Which surface of the target does this binder cover? The target is a DUF1934 domain-containing protein from Bombilactobacillus, and the sequence shown may be only one domain of it. The binder is an antibody Fv, a heavy and a light variable domain. It lies across a face of neighbouring β-strands and the loops beside it. The strands offer mostly greasy and aromatic side chains, while one of the loops is rich in glutamate.

How far can the answers below be trusted? Every structure and every outcome here is computed, and nothing has been measured in a laboratory.

Target sequence: MERNAQNVQVHLKTQVVQDGEINNYHVDQAGEVVRLGDKLYIRYQEAPAEQENENVKVIVKIDSDNQISIKRKVGNNLTTNMVFNQLAEQNFDYQTAFGALKLVSRTKKLNVLVAKAPFSGQIDLDYSLHSGDNLIGDYKLQLIFS

Starting antibody, the first reference: VH: EVQLVESGGGLIQPGGSLRLSCAASGFKLMSYDMSWVRQAPGKGLEWVSVIFAFGFKSYADSVKGRFTISRDNSKNTLYLQMSSLRAEDTAVYYCARDNTYSFEYWGQGTMVTVSS VL: DIQMTQSPFTLSASVGDRVTITCRASQSINNYLNWYQQKPGKAPKLLIYAASNLQSGVPSRFSGSESGTDFTLTISSLQPEDFATYYCQQSDGGQATFGQGTKVEIK

How are residues named? H: and L: mark the binder's heavy and light chains; residues without a prefix belong to the target. Numbers run sequentially along each chain, not by an antibody numbering scheme.

Where does the starting antibody touch? In the model, target F98 sits among H:W47, H:V50, H:F52, H:F103, L:S91 and L:A96. H:F54 reaches the strand residues Y94, L101, L103 and I136. At the edges, H:K57 forms a salt bridge with D19, and H:Y105 hydrogen-bonds to E54.

## Trial 1: H:Y101F

What happens when the tyrosine at H:101, in CDR-H3, becomes phenylalanine, losing only its hydroxyl?

Prediction: The mutant is predicted to destabilize the complex strongly, so the reference stays. H:Y101 makes only slight contact with target N77 and A97. For H:F101 the model finds no trustworthy placement, so no new contacts can be read. The old contacts are too slight to explain so large a drop.

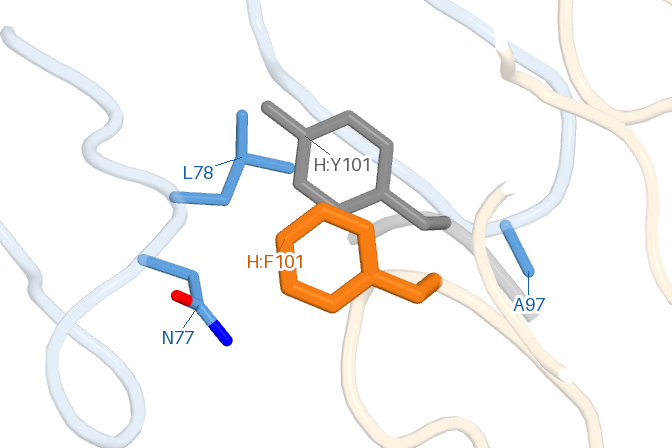
Close-up of H:Y101F, with the old side chain gray, the new one orange and target residues N77, L78 and A97 blue. These views use one predicted model apiece and draw its polar contacts as dashes; some don't hold up in repeat predictions, and the text doesn't count them.

## Trial 2: L:Y32D

What does aspartate do in place of the tyrosine at L:32, in CDR-L1?

Prediction: Predicted affinity falls sharply, and the reference is unchanged. L:Y32 hydrogen-bonds to target Q95 and rests against G99. The mutant's placement is too uncertain to show what L:D32 would touch. A likely reason is that the short, charged aspartate cannot replace the tyrosine's broad aromatic surface.

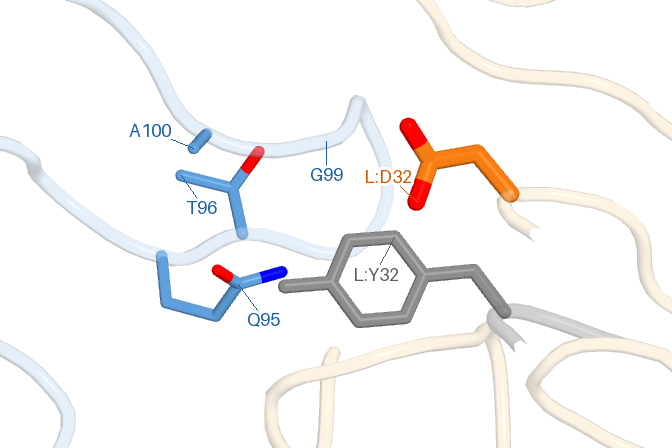
Close-up of L:Y32D with target residues Q95, T96, G99 and A100.

## Trial 3: L:S91R

Can the small serine at L:91, in CDR-L3, be exchanged for a long, positively charged arginine?

Prediction: Computed binding goes down by a large margin; the reference is kept. L:S91 hydrogen-bonds to the backbone of target A97 and touches F98. With L:R91 the model again gives no reliable arrangement of the two proteins. The inference is one of size: arginine is probably too bulky for a place where serine lies close to the target.

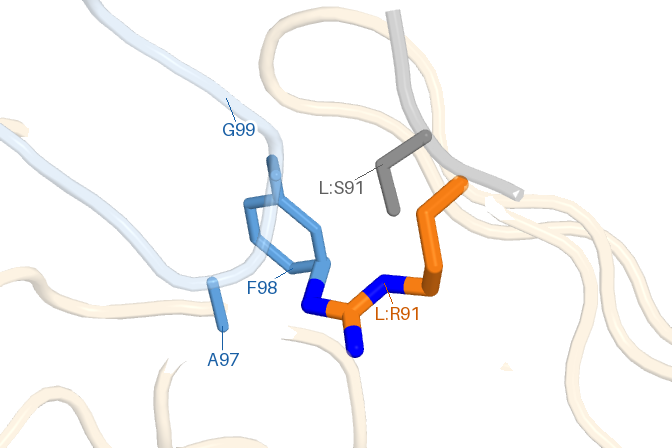
Close-up of L:S91R with target residues A97, F98 and G99.

## Trial 4: H:A53I

What if the small alanine at H:53, in CDR-H2, becomes the larger, greasy isoleucine?

Prediction: The mutant is predicted to stabilize the complex, and by a large margin; it becomes the new reference. H:A53 only grazes target Y94, whereas H:I53 lies firmly against both Y94 and R72. Nearby, H:D33 now contacts Y94 and H:F54 gains M82, while H:F54 loses I136 and L:Y32 loses its hydrogen bond to Q95. The gain probably reflects the extra nonpolar surface that isoleucine lays against Y94.

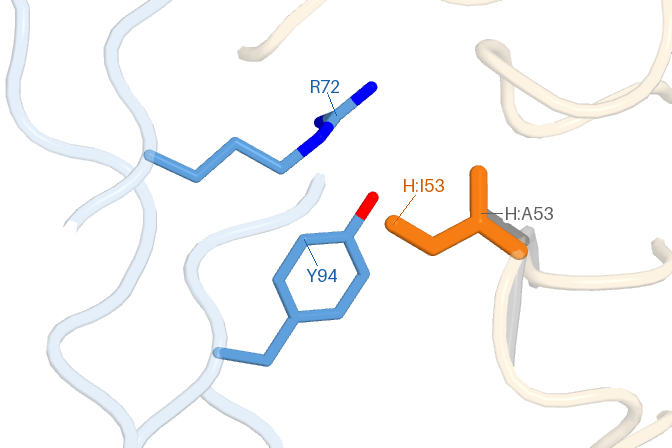
Close-up of H:A53I with target residues R72 and Y94.

## Trial 5: H:F56I/H:D98L

How does the reference respond when the phenylalanine at H:56, in CDR-H2, becomes isoleucine and the aspartate at H:98, in CDR-H3, becomes leucine?

Prediction: Predicted affinity rises, clearly though less dramatically than in the previous trial, and this double mutant is the new reference. At H:56 both side chains pack against target I136. At H:98 the aspartate hardly meets F98, while the leucine packs against it. At the edge, H:K28 gains a hydrogen bond to the backbone of A47, and H:S31 exchanges its bond to E46 for one from its side chain to R72. Leucine plausibly suits greasy F98 better than a charged residue does, but the two substitutions are not tested apart.

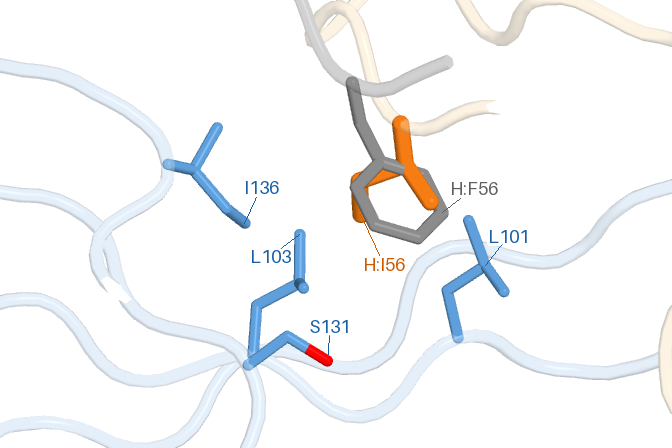
Close-up of H:F56I with target residues L101, L103, S131 and I136.

## Trial 6: H:F52L

Is a smaller, non-aromatic leucine an adequate stand-in for the phenylalanine at H:52, in CDR-H2?

Prediction: The mutant is predicted to destabilize the complex, so the reference remains the double mutant. H:F52 packs on target Y94, T96, F98 and L101. H:L52 keeps three of these neighbours but loses F98. Elsewhere, H:K28 loses its bond to the backbone of A47, while L:Y32 gains contact with Q95. The likeliest reason is that leucine lacks the broad aromatic face that phenylalanine offers this cluster.

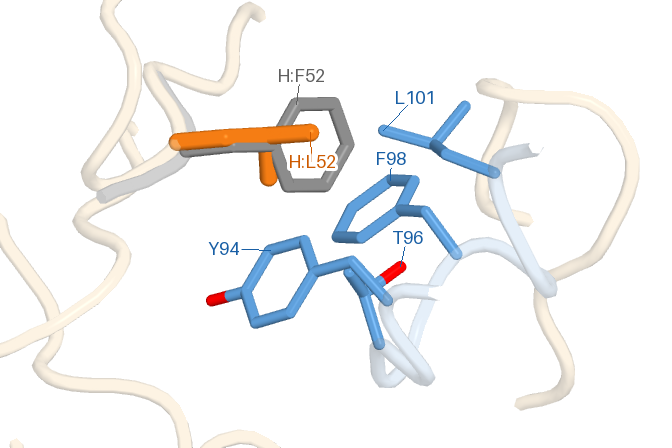
Close-up of H:F52L with target residues Y94, T96, F98 and L101.

## Trial 7: H:K28R

Does arginine do more than lysine at H:28, in CDR-H1, beside the target's glutamates?

Prediction: Computed binding is essentially unchanged, and the reference stays. H:K28 hydrogen-bonds to the backbone of target A47. H:R28 keeps that bond and adds salt bridges with E46 and E52, plus contacts with both and with A47. On contacts alone a gain might be expected. One possible reason for its absence is that charged groups give up favourable contact with water when they pair.

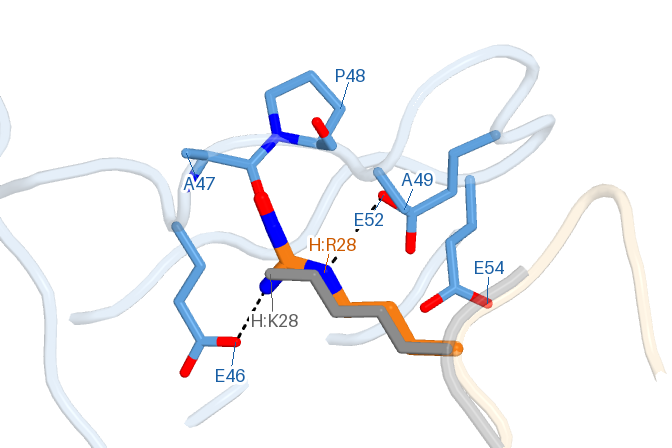
Close-up of H:K28R with target residues E46, A47, P48, A49, E52 and E54.

## Trial 8: H:V50T/H:N99V

What follows when the valine at H:50, in CDR-H2, becomes threonine and the asparagine at H:99, in CDR-H3, becomes valine?

Prediction: Predicted affinity falls, and the reference is retained. H:T50 still packs on target F98, as valine does. H:N99 only brushes N77, L78 and A97, whereas H:V99 lies against E54. The whole binder also shifts on the target: H:K28 loses its bond to A47, and H:S31 turns from R72 and V74 back towards E46. A nonpolar valine beside charged E54 is a poor chemical match and may contribute, but the pair cannot be separated.

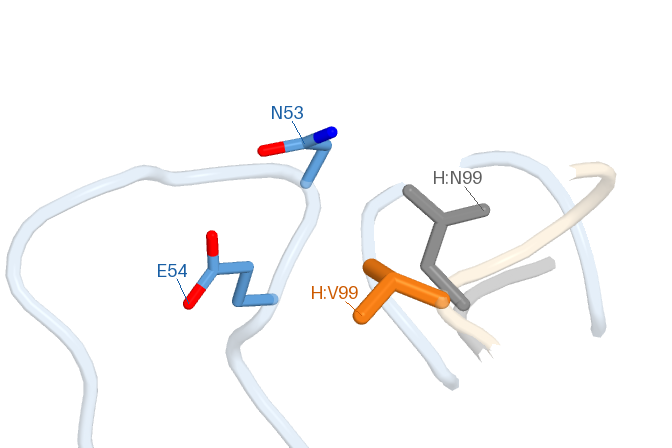
Close-up of H:N99V with target residues N53 and E54, the old binder laid onto the new pose.

## Trial 9: L:S91G/L:D92Y

What if two neighbours in CDR-L3 change together, the serine at L:91 to glycine and the aspartate at L:92 to tyrosine?

Prediction: The complex is predicted to be about as stable as before, so the reference does not change. In the reference, L:S91 packs on target F98; L:G91 leaves only light contact with A97, F98 and G99. At L:92, aspartate and tyrosine alike merely skim F98. An inference that also fits the arginine mutant is that L:91 accepts small residues, though here glycine is tested only alongside L:D92Y.

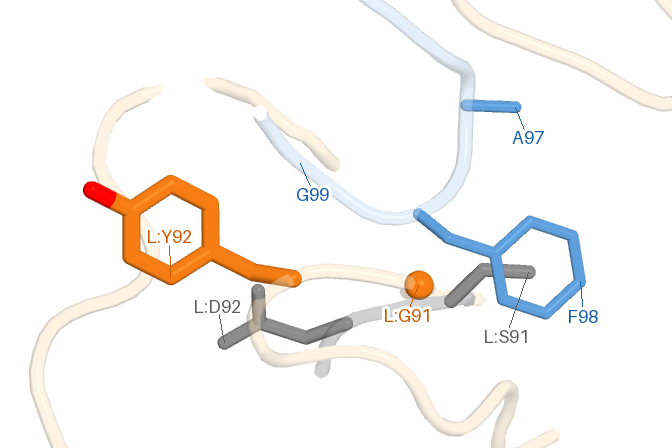
Close-up of L:S91G/L:D92Y with target residues A97, F98 and G99.

## Trial 10: H:M30R/L:G93N

How does the complex fare when the methionine at H:30, in CDR-H1, becomes arginine and the glycine at L:93, in CDR-L3, becomes asparagine?

Prediction: Computed binding neither rises nor falls appreciably; the reference holds. H:M30 packs on target Y25. H:R30 keeps that contact and adds a salt bridge with E46, but it also brings its positive charge close to R72. L:N93 preserves the backbone-to-backbone hydrogen bond with F98. Hydrogen bonds from H:K28 to A47 and from H:T100 to N77 disappear. Attraction to E46 may be offset by repulsion from R72, although the two substitutions are not separated.

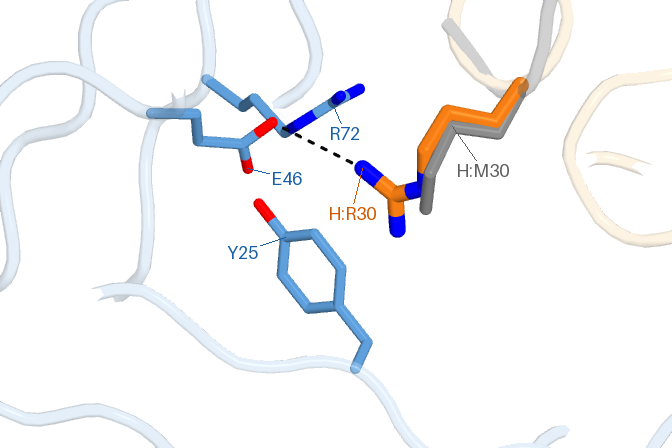
Close-up of H:M30R with target residues Y25, E46 and R72.

## Trial 11: H:F52Q

What does a polar glutamine do at H:52, where the reference has phenylalanine?

Prediction: The mutant is predicted to destabilize the complex, and the reference stands. H:F52 packs on target Y94, T96, F98 and L101. H:Q52 gives up this packing for a hydrogen bond to T96. The bond to the backbone of A47 from H:K28 is lost as well. As with leucine here, the probable cost is the missing aromatic surface, which one hydrogen bond does not appear to repay.

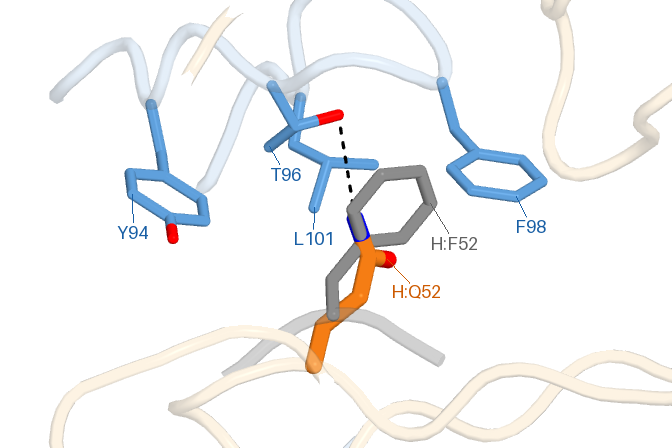
Close-up of H:F52Q with target residues Y94, T96, F98 and L101.

## Trial 12: H:Y101R

Can H:101, in CDR-H3, carry a positively charged arginine instead of tyrosine?

Prediction: Predicted affinity stays about level, so the reference is not replaced. Tyrosine and arginine both touch target A97 only lightly. Around them, L:S91 gains a hydrogen bond to the backbone of A97, while H:T100 loses its bond to N77 and L:G94 its backbone bond with F98. The contacts do not show why arginine is tolerated when phenylalanine, tried in the starting antibody, is not.

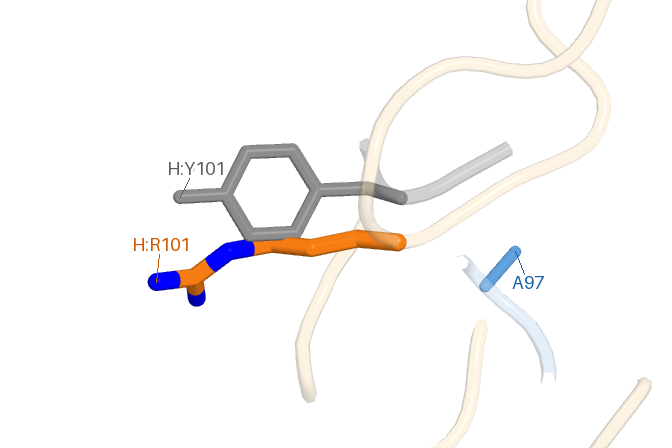
Close-up of H:Y101R with target residue A97.

## Trial 13: H:D33F/L:Q95V

What happens when the aspartate at H:33, in CDR-H1, becomes phenylalanine and the glutamine at L:95, in CDR-L3, becomes valine?

Prediction: Computed binding goes down sharply, leaving the reference in place. H:D33 both hydrogen-bonds to target Y94 and packs on it. H:F33 packs on Y94 and T96 but cannot make that side-chain hydrogen bond. At L:95, either residue only skims F98. Losing the polar partner of Y94 is a plausible cause, but the pair is tested only together.

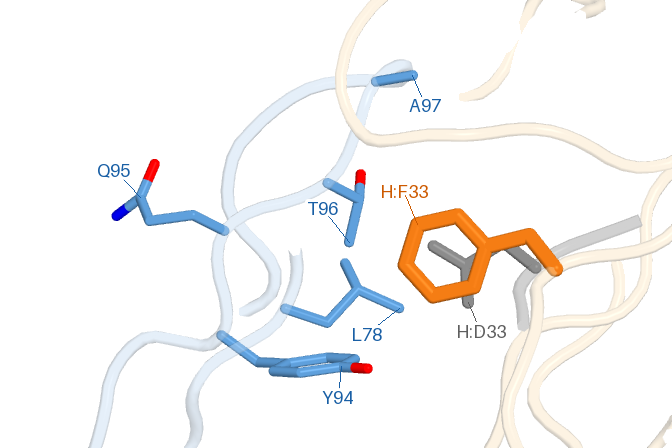
Close-up of H:D33F with target residues L78, Y94, Q95, T96 and A97.

## Trial 14: H:N99D

Does a negative charge at H:99, in CDR-H3, alter the complex when aspartate replaces asparagine?

Prediction: The substitution is predicted to leave stability about the same, and the reference is kept. H:N99 lightly touches target N77, L78 and A97; H:D99 lightly touches L78 and A97. A backbone hydrogen bond between H:G26 and N53 appears at the edge. With so little contact before or after, a small effect is unsurprising.

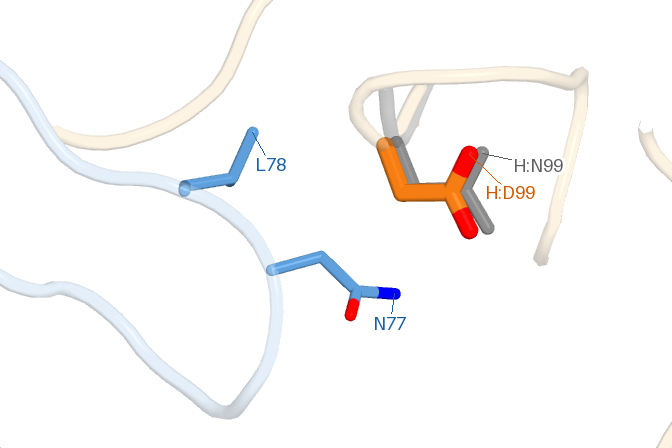
Close-up of H:N99D with target residues N77 and L78.

## The final design

Which design is the overall best? It is the reference carrying H:A53I/H:F56I/H:D98L, predicted to bind far better than the starting antibody.

Final antibody: VH: EVQLVESGGGLIQPGGSLRLSCAASGFKLMSYDMSWVRQAPGKGLEWVSVIFIFGIKSYADSVKGRFTISRDNSKNTLYLQMSSLRAEDTAVYYCARLNTYSFEYWGQGTMVTVSS VL: DIQMTQSPFTLSASVGDRVTITCRASQSINNYLNWYQQKPGKAPKLLIYAASNLQSGVPSRFSGSESGTDFTLTISSLQPEDFATYYCQQSDGGQATFGQGTKVEIK

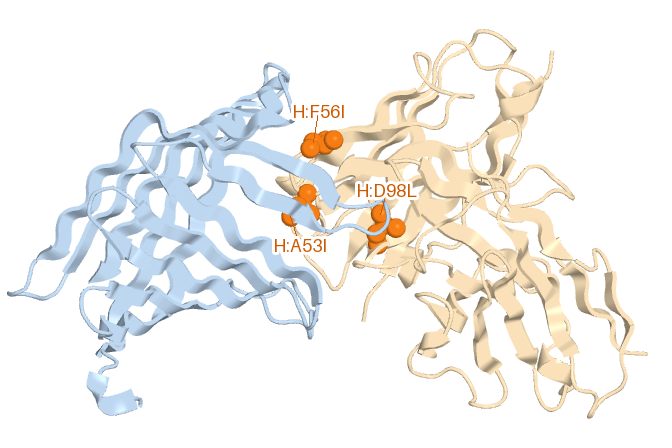
The whole final complex, target pale blue and binder pale orange, with the side chains that differ from the start as orange spheres.

## What this target wants from a binder

Which positions carry the interface? The predictions favor a greasy CDR-H2 over the strands. H:52 needs an aromatic side chain against Y94, T96, F98 and L101, since leucine and glutamine both lose predicted affinity. H:53 favors bulky, nonpolar isoleucine against Y94. H:F54 packs deeply among strand residues in the model, but is never varied.

What suits F98? Nonpolar neighbours surround it, and leucine at H:98 joins them, though its benefit is not separated from that of H:F56I. L:91 should stay small: arginine is strongly disfavored, while glycine is tolerated alongside L:D92Y.

Where does polarity belong? H:D33 is worth keeping for its hydrogen bond to Y94, with the doubt that its replacement is tested only in a pair. Near the glutamates, H:28 accepts lysine or arginine, but extra salt bridges bring no predicted gain.

What should be avoided? The predictions warn against aspartate at L:32, phenylalanine at H:101 and the pair H:V50T/H:N99V. At H:99 itself, aspartate is tolerated.